# Mutating a nanobody against a DUF1871 family protein

The target is a bacterial DUF1871 family protein.

Target sequence: MPIPAKQIENVIHILTQWNPLGDKASTVHDLDNYKTEAIDILFHIDLGGPRNNPARVIQDVLNQAFDLELSIDDCLDAAGKIKNILN

Starting nanobody, numbered sequentially rather than by an antibody scheme: QVQLVESGGGLVQPGGRLRLSCAASGFTSPILHMQWYRQSPGTERELVAAIYIRAGYTDYGDSVKGRFTISRDNAKTTVYLEMNSLKPEDTATYYCSARSKLTVYWGRGTQVTVSS

Predicted complex (target, then binder):
């Protein structure tokens, strides 16, 4: 299933500006501005179809990838921005 | 114990092909992406190819695009680098890397030499 490169770049930008790792971002040598997480988020949103919850996907991807404890509320702003990209 | 073991390197003539493998074992958390890097003496490591394991998304360095293909096995524990149309400038030690959570792991490398 092809993920458009432009969507990946846009989500990278959203995650980089948000920077959920904060100061810990500098300790992840292969972070590449959250590229892996952007790809995983877009992949799982696409799998969920029209009933997906983007905020839940963001929460699950980031918490699993980085051992974070983000709530759904923490992810709402990024979710809104990502939904706008997908329209 | 986490291990990445590269194999498949060797000596090949220009225009030839090789297939590199990187077998991952010992991971207790999911591997998020795997990459191939290469390095010639006196140079910095250069990204060759990446595969994002869950999505299957792939990306390539400009110098190998169209000639090299990264792929993974069904178990998602081994990645391959199919190298076609090899050139002398592809001569390098090739390293596999994998990221799991916050940590990047490296293999020991396998030598590829392209010479007439």

All structures and binding outcomes described here are computed predictions, and none was measured in an experiment.

Round 1. Mutating the binder's I to P at position 31, in CDR1, is predicted to destabilize the complex greatly. I31 has no lasting contact with the target, yet with P31 the nanobody cannot be placed reliably. The contacts do not explain this, though proline restricts the backbone and may not suit the loop in this sequence. The starting design remains the parent sequence.

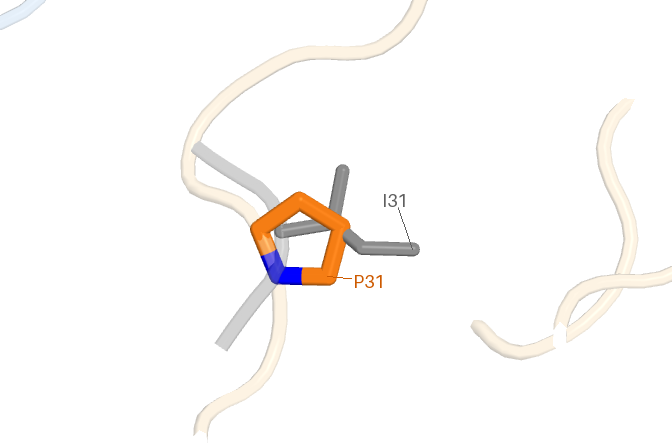
I to P at position 31, with the old side chain gray and the new one orange; target residues, blue in close-ups, are too distant to appear here. These views use one predicted model apiece and draw its polar contacts as dashes; some don't hold up in repeat predictions, and the text doesn't count them.

Round 2. With S to A at position 100, in CDR3, the design ranks about level with the parent sequence. Neither serine nor alanine keeps up a contact with the target, so the hydroxyl appears to matter little. The mutation is not kept in this round.

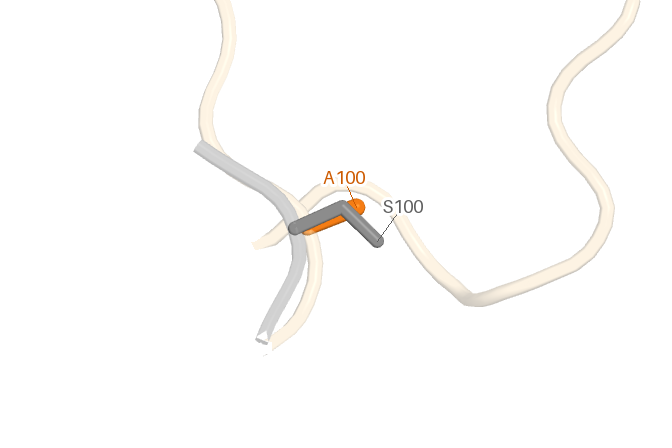
S to A at position 100, with no target residue near enough to draw.

Round 3. Combining H to K at position 33, Y to V at position 57 and S to A at position 100 puts the design ahead in the prediction. In CDR1, H33 rests on target D30 and hydrogen bonds to it and to target T36, whereas K33 forms a salt bridge with that aspartate. In CDR2, the smaller V57 keeps the tyrosine's contact with target I39 but gives up target I8. Binder P30 and R54 gain packing on target Q64 and F43, respectively, while binder V104 leaves target D30. Pairing a positive charge with the aspartate is a plausible benefit, but K33 is not tested alone. All three mutations enter the parent sequence.

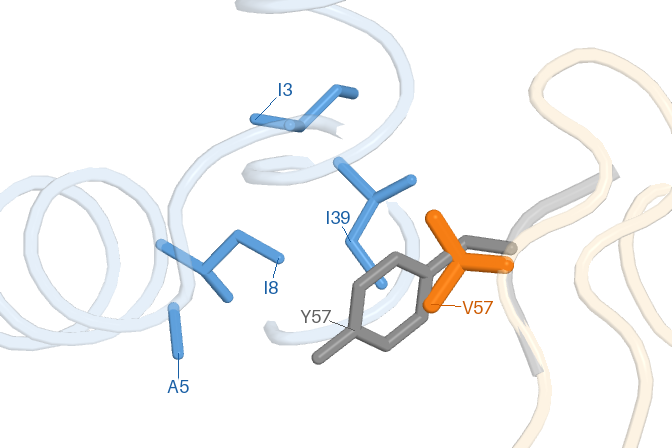
Y to V at position 57, with target I3, A5, I8 and I39.

Round 4. The next variant carries Q to T at position 35, A to P at position 55 and L to G at position 102, and it ranks far lower. Binder Q35 hydrogen bonds to target D30, which the shorter threonine only grazes. P55 keeps the alanine's contact with target F43 and adds target I39. In CDR3, G102 trades the leucine's packing on target V28 and F66 for a hydrogen bond between its backbone and that of target A65. Binder R99 also gains a hydrogen bond to the backbone of target D30. The new contacts may not repay the lost ones, but no single mutation can be blamed, and all are dropped.

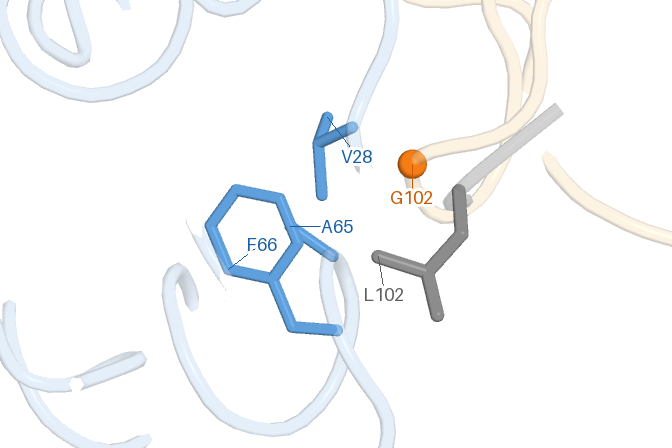
L to G at position 102, with target V28, A65 and F66.

Round 5. Changing R to L at position 99, in CDR3, is predicted to destabilize the complex severely. R99 forms a salt bridge with target E37, while the uncharged leucine merely brushes target T36. Binder P30 and R54 also lose their contacts with target Q64, and binder K101 stops packing on target D67. The arginine may therefore help seat other parts of the interface, and it stays.

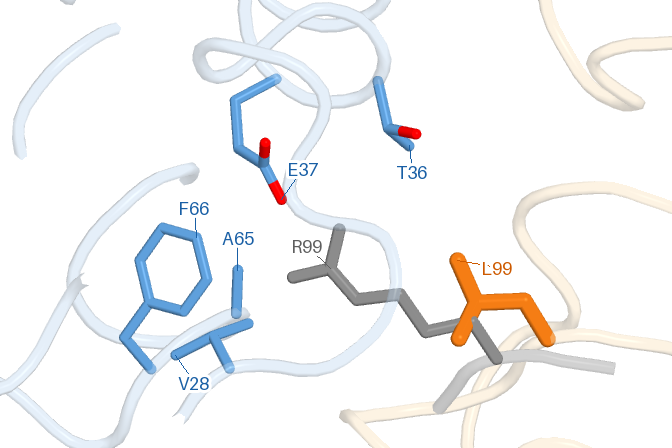
R to L at position 99, beside target V28, T36, E37, A65 and F66.

Round 6. Together, K to D at position 33, R to D at position 54 and D to E at position 59 come out far behind in the prediction. In the parent sequence, these positions form salt bridges with target D30, D40 and K35, respectively. The variant has no dependable binding arrangement, so its contacts cannot be read. Repulsion is a likely cause, since D33 and D54 would face acidic partners, although the effects are not separated. The parent sequence stands.

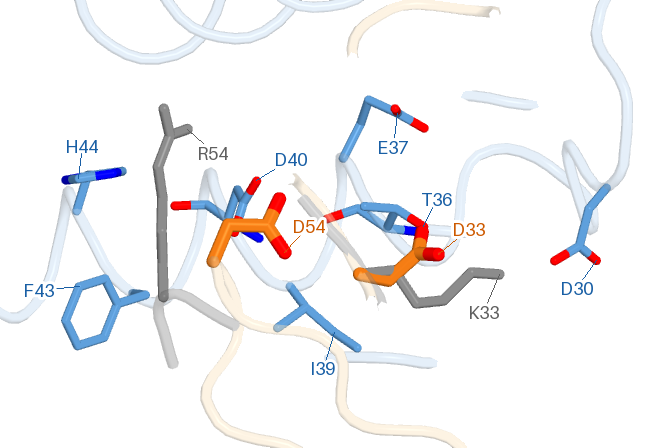
R to D at position 54 and K to D at position 33, overlaid on the earlier design's pose, with target D30, T36, E37, I39, D40, F43 and H44.

Round 7. A lone mutation of D to A at position 59, in CDR2, ranks much lower. D59 pairs with target K35, whereas alanine has no charge and finds no steady partner. No other contact changes, which points to this salt bridge as an important part of the predicted binding. D59 is retained.

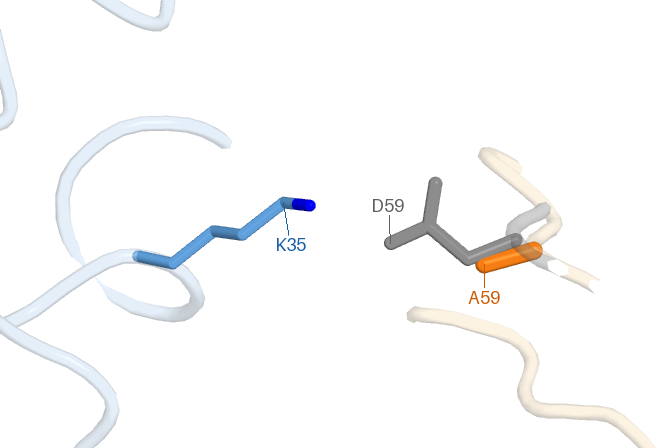
D to A at position 59, with target K35.

Round 8. The design falls far behind in the prediction with Y to Q at position 52, L to E at position 102 and V to S at position 104. In the parent sequence, Y52 lies across target K35, T36 and I39, L102 sits against target V28 and F66, and V104 touches target H29. The variant cannot be positioned with confidence. Replacing aromatic and aliphatic side chains with polar ones probably removes useful packing, though each one's share is unknown. None is carried forward.

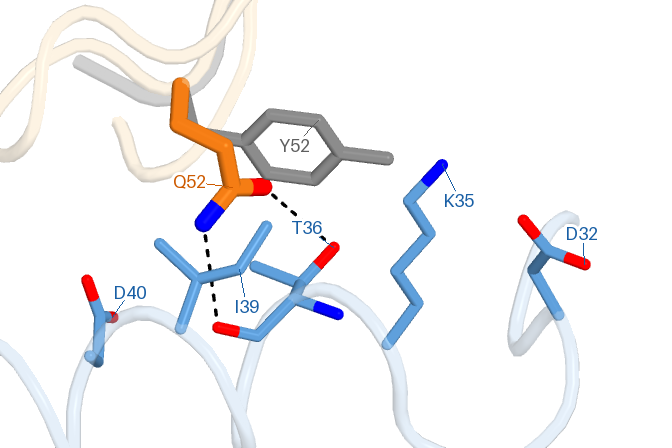
Y to Q at position 52, among target D32, K35, T36, I39 and D40.

Round 9. A variant with L to Y at position 32, R to I at position 54 and A to S at position 55 ranks lower. Y32 meets target A65 as the leucine does, and I54 and S55 both stay against target F43. Isoleucine, however, cannot reproduce the arginine's salt bridge with target D40 or its hydrogen bond to target Q64. Binder P30 also leaves target Q64, while binder R99 gains a hydrogen bond to the backbone of target D30. The missing charge pair is a reasonable suspect, but it is not isolated. The parent sequence is unchanged.

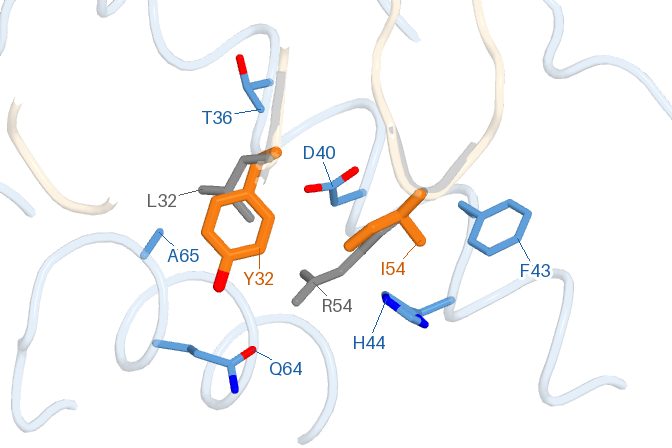
R to I at position 54 and L to Y at position 32, with target T36, D40, F43, H44, Q64 and A65.

Round 10. Mutating R to T at position 99 leaves the design far behind in the prediction. Threonine makes no lasting target contact, so the salt bridge with target E37 disappears, and binder K101 again loses its packing on target D67. A small polar residue and a hydrophobic one have now both fared poorly here, suggesting a need for arginine's reach and charge. R99 is kept.

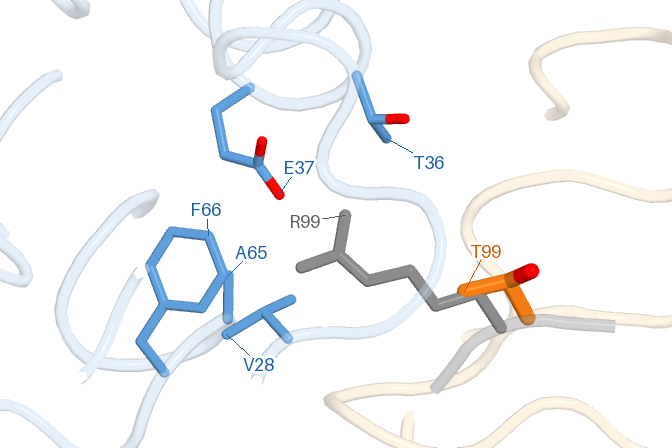
R to T at position 99, with target V28, T36, E37, A65 and F66.

Round 11. In CDR3, K to Y at position 101 is predicted to destabilize the complex strongly. K101 lies against target D67, forms a salt bridge with it and hydrogen bonds to the backbone of target Q64. Tyrosine spreads over target A65, F66 and D67 but makes neither polar interaction. Binder P30 and R54 also lose their packing on target Q64 and F43, respectively. Broader contact seems a poor substitute for a well-placed amino group, and the lysine stays.

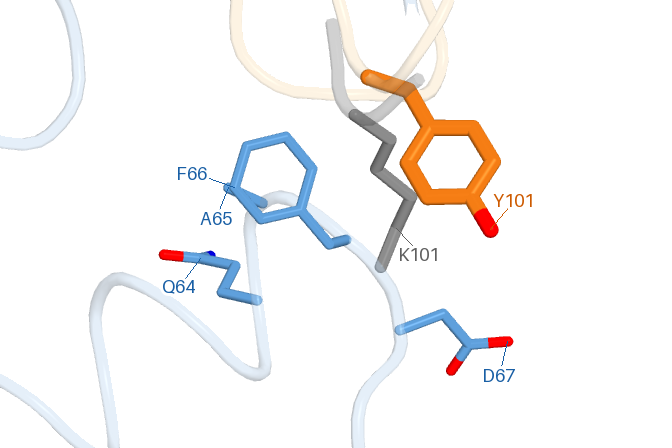
K to Y at position 101, alongside target Q64, A65, F66 and D67.

Round 12. The mutation of L to G at position 32, in CDR1, is predicted to stabilize the complex. L32 packs against target A65, while glycine only skims target T36. Binder R99 gains packing on target V28, and binder R54 loses its hydrogen bond to target Q64. The glycine's own contacts do not explain the gain, but removing a side chain may let its neighbors settle more favorably. G32 joins the parent sequence.

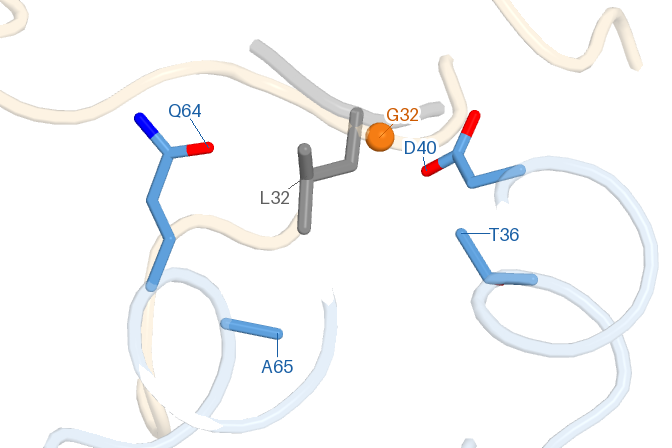
L to G at position 32, with target T36, D40, Q64 and A65.

Round 13. With D to G at position 59, the design ranks far lower. The salt bridge with target K35 is lost, and glycine offers no steady contact in its place. Alanine and glycine thus behave alike in different parent sequences, strengthening the inference that the carboxylate is what matters. The mutation is discarded.

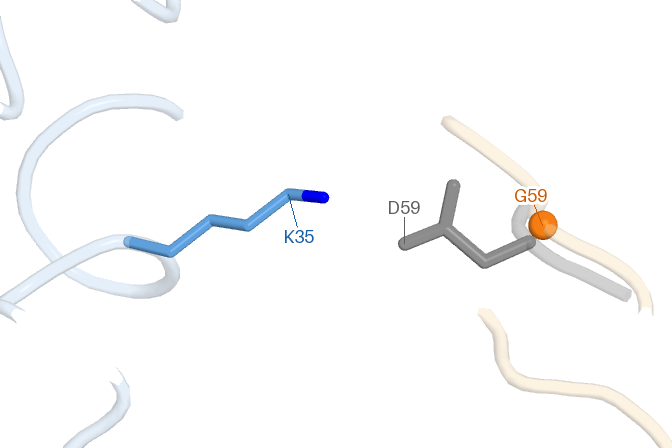
D to G at position 59, with target K35.

Round 14. Making K to S at position 33, R to I at position 54 and A to S at position 100 at once is predicted to destabilize the complex greatly. In the parent sequence, K33 pairs with target D30, R54 pairs with target D40 and rests on target F43, and A100 has no regular partner. No reliable bound structure emerges for the variant. Since serine and alanine at position 100 rank alike in round 2, the mutations that remove positive charges are the likelier cause. All three are set aside.

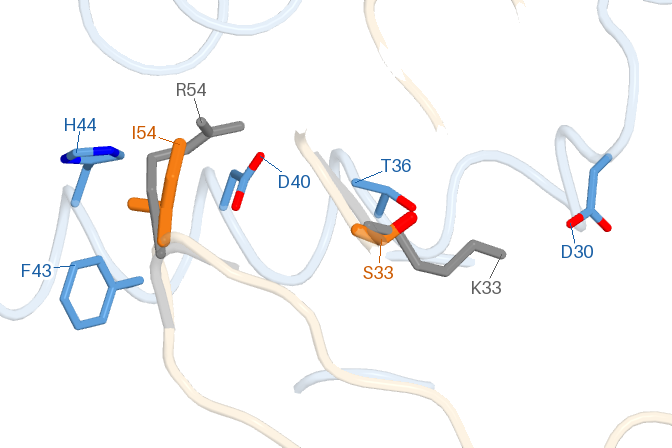
R to I at position 54 and K to S at position 33, with target D30, T36, D40, F43 and H44.

Round 15. Applied to the current parent sequence, I to P at position 31 comes out ahead in the prediction. Neither residue holds a contact with the target, but binder S29 gains a hydrogen bond to target Q64, and binder K33 gains one to the backbone of target D30. Binder V104 loses its contact with target H29. The same mutation ranks far lower in round 1, so its effect depends on the surrounding sequence. Perhaps the adjacent G32 now lets the loop accommodate proline in a useful shape. P31 is carried forward.

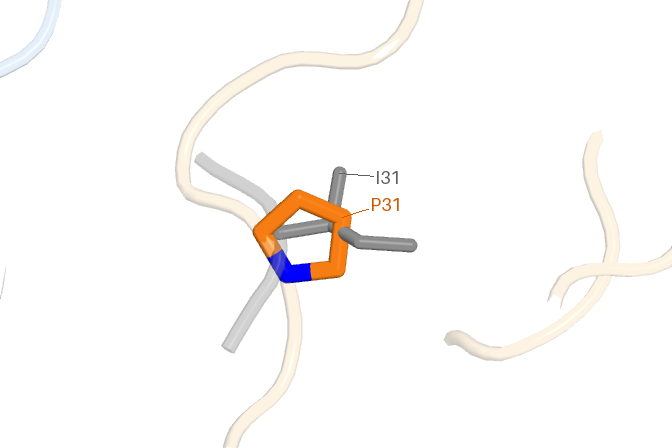
I to P at position 31, with no target residue close enough to show.

Round 16. Changing A to P at position 55, in CDR2, drops the design far down the ranking. Both side chains touch target F43. With proline, binder R54 gains packing on target I39, but binder D59 lies close to the like-charged target D32. Proline may distort the loop and bring these acids together. It could also account for part of the loss in round 4, although that parent sequence differs. A55 remains.

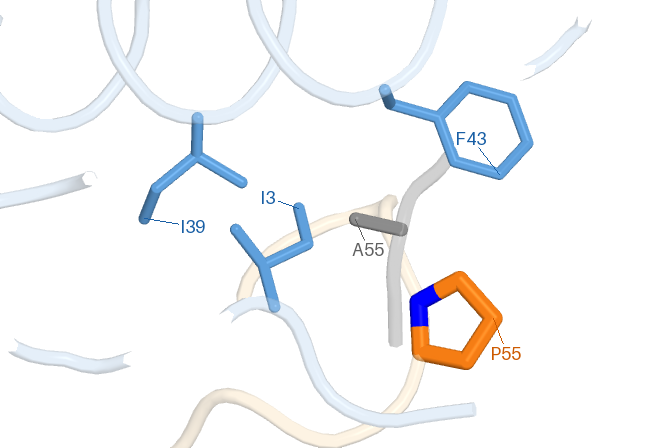
A to P at position 55, with target I3, I39 and F43.

Round 17. A to G at position 55 comes out behind in the prediction. The alanine's packing on target F43 gives way to glancing contacts with target P2, I3, I39 and F43. Binder D59 again approaches target D32, and binder L102 and V104 lose their packing on target V28 and D30, respectively. Alanine may offer a snug methyl group without the constraint of proline or the looseness of glycine, and it is retained.

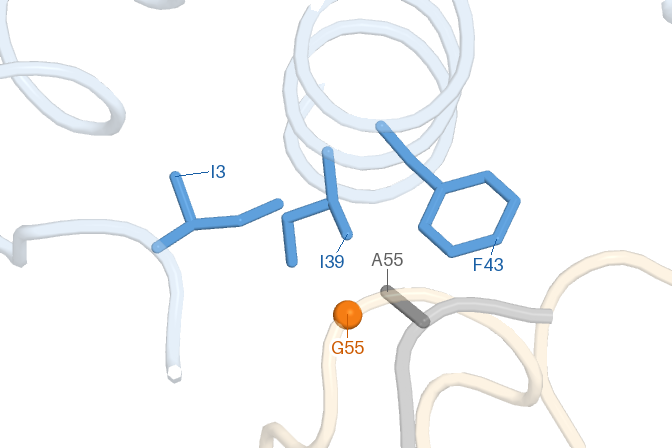
A to G at position 55, near target I3, I39 and F43.

Round 18. In CDR1, S to R at position 29 leaves the ranking essentially unchanged. The serine's hydrogen bond to target Q64 is replaced by arginine packing against the same residue, while binder K101 loses its hydrogen bond to that glutamine's backbone. The gains and losses appear to balance, and the parent sequence keeps S29.

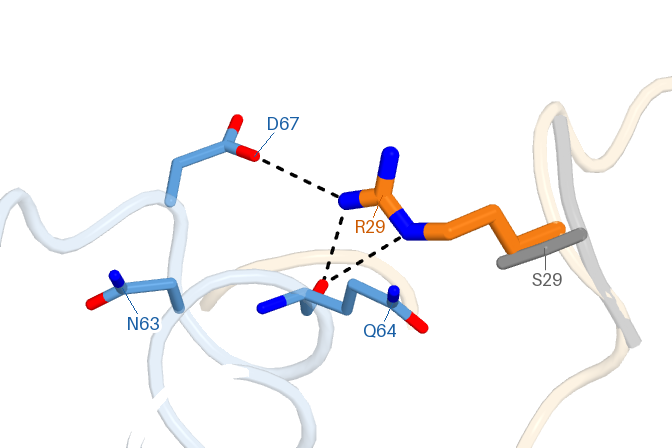
S to R at position 29, with target N63, Q64 and D67.

The best design overall is the one from round 15. It carries I to P at position 31, L to G at position 32, H to K at position 33, Y to V at position 57 and S to A at position 100. It ranks far higher than the starting nanobody, and its interface is predicted with confidence.

Final sequence: QVQLVESGGGLVQPGGRLRLSCAASGFTSPPGKMQWYRQSPGTERELVAAIYIRAGVTDYGDSVKGRFTISRDNAKTTVYLEMNSLKPEDTATYYCSARAKLTVYWGRGTQVTVSS

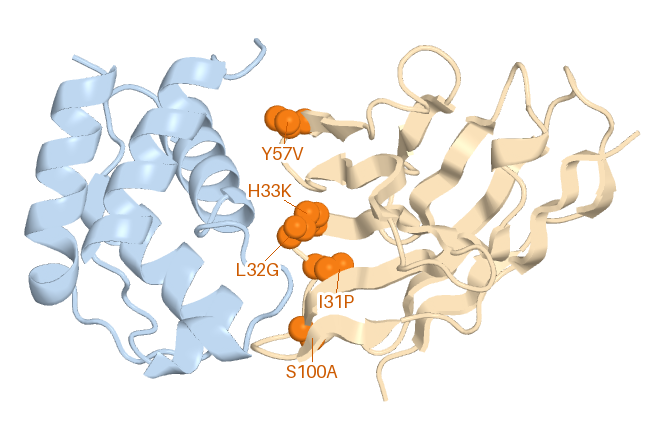
The whole final complex, with the target pale blue, the binder pale orange and the side chains that differ from the start as orange spheres.

Against this target, the predictions favor matched charges above all. Single mutations give the clearest support for an acid at binder position 59, facing target K35, and for long, positive side chains at positions 99 and 101. In the final model, binder R99 forms salt bridges with target D30 and E37, and binder K101 lies against target D67 while hydrogen bonding to the backbone of target Q64. Combined mutations suggest, less directly, keeping binder R54 opposite target D40, and binder K33 and Q35 as hydrogen bond donors to target D30.

Around these polar contacts, the favored design uses nonpolar packing: an aromatic Y52 over target K35, T36 and I39, V57 on target I39, L102 on target V28 and F66, and a small A55 on target F43. Of these, only the alanine is tested alone. In CDR1, the predictions favor glycine at position 32 and, in that setting, proline at position 31, although neither does much directly at the interface. They disfavor removing or reversing the matched charges, making several packing residues polar at once, and placing proline or glycine at position 55.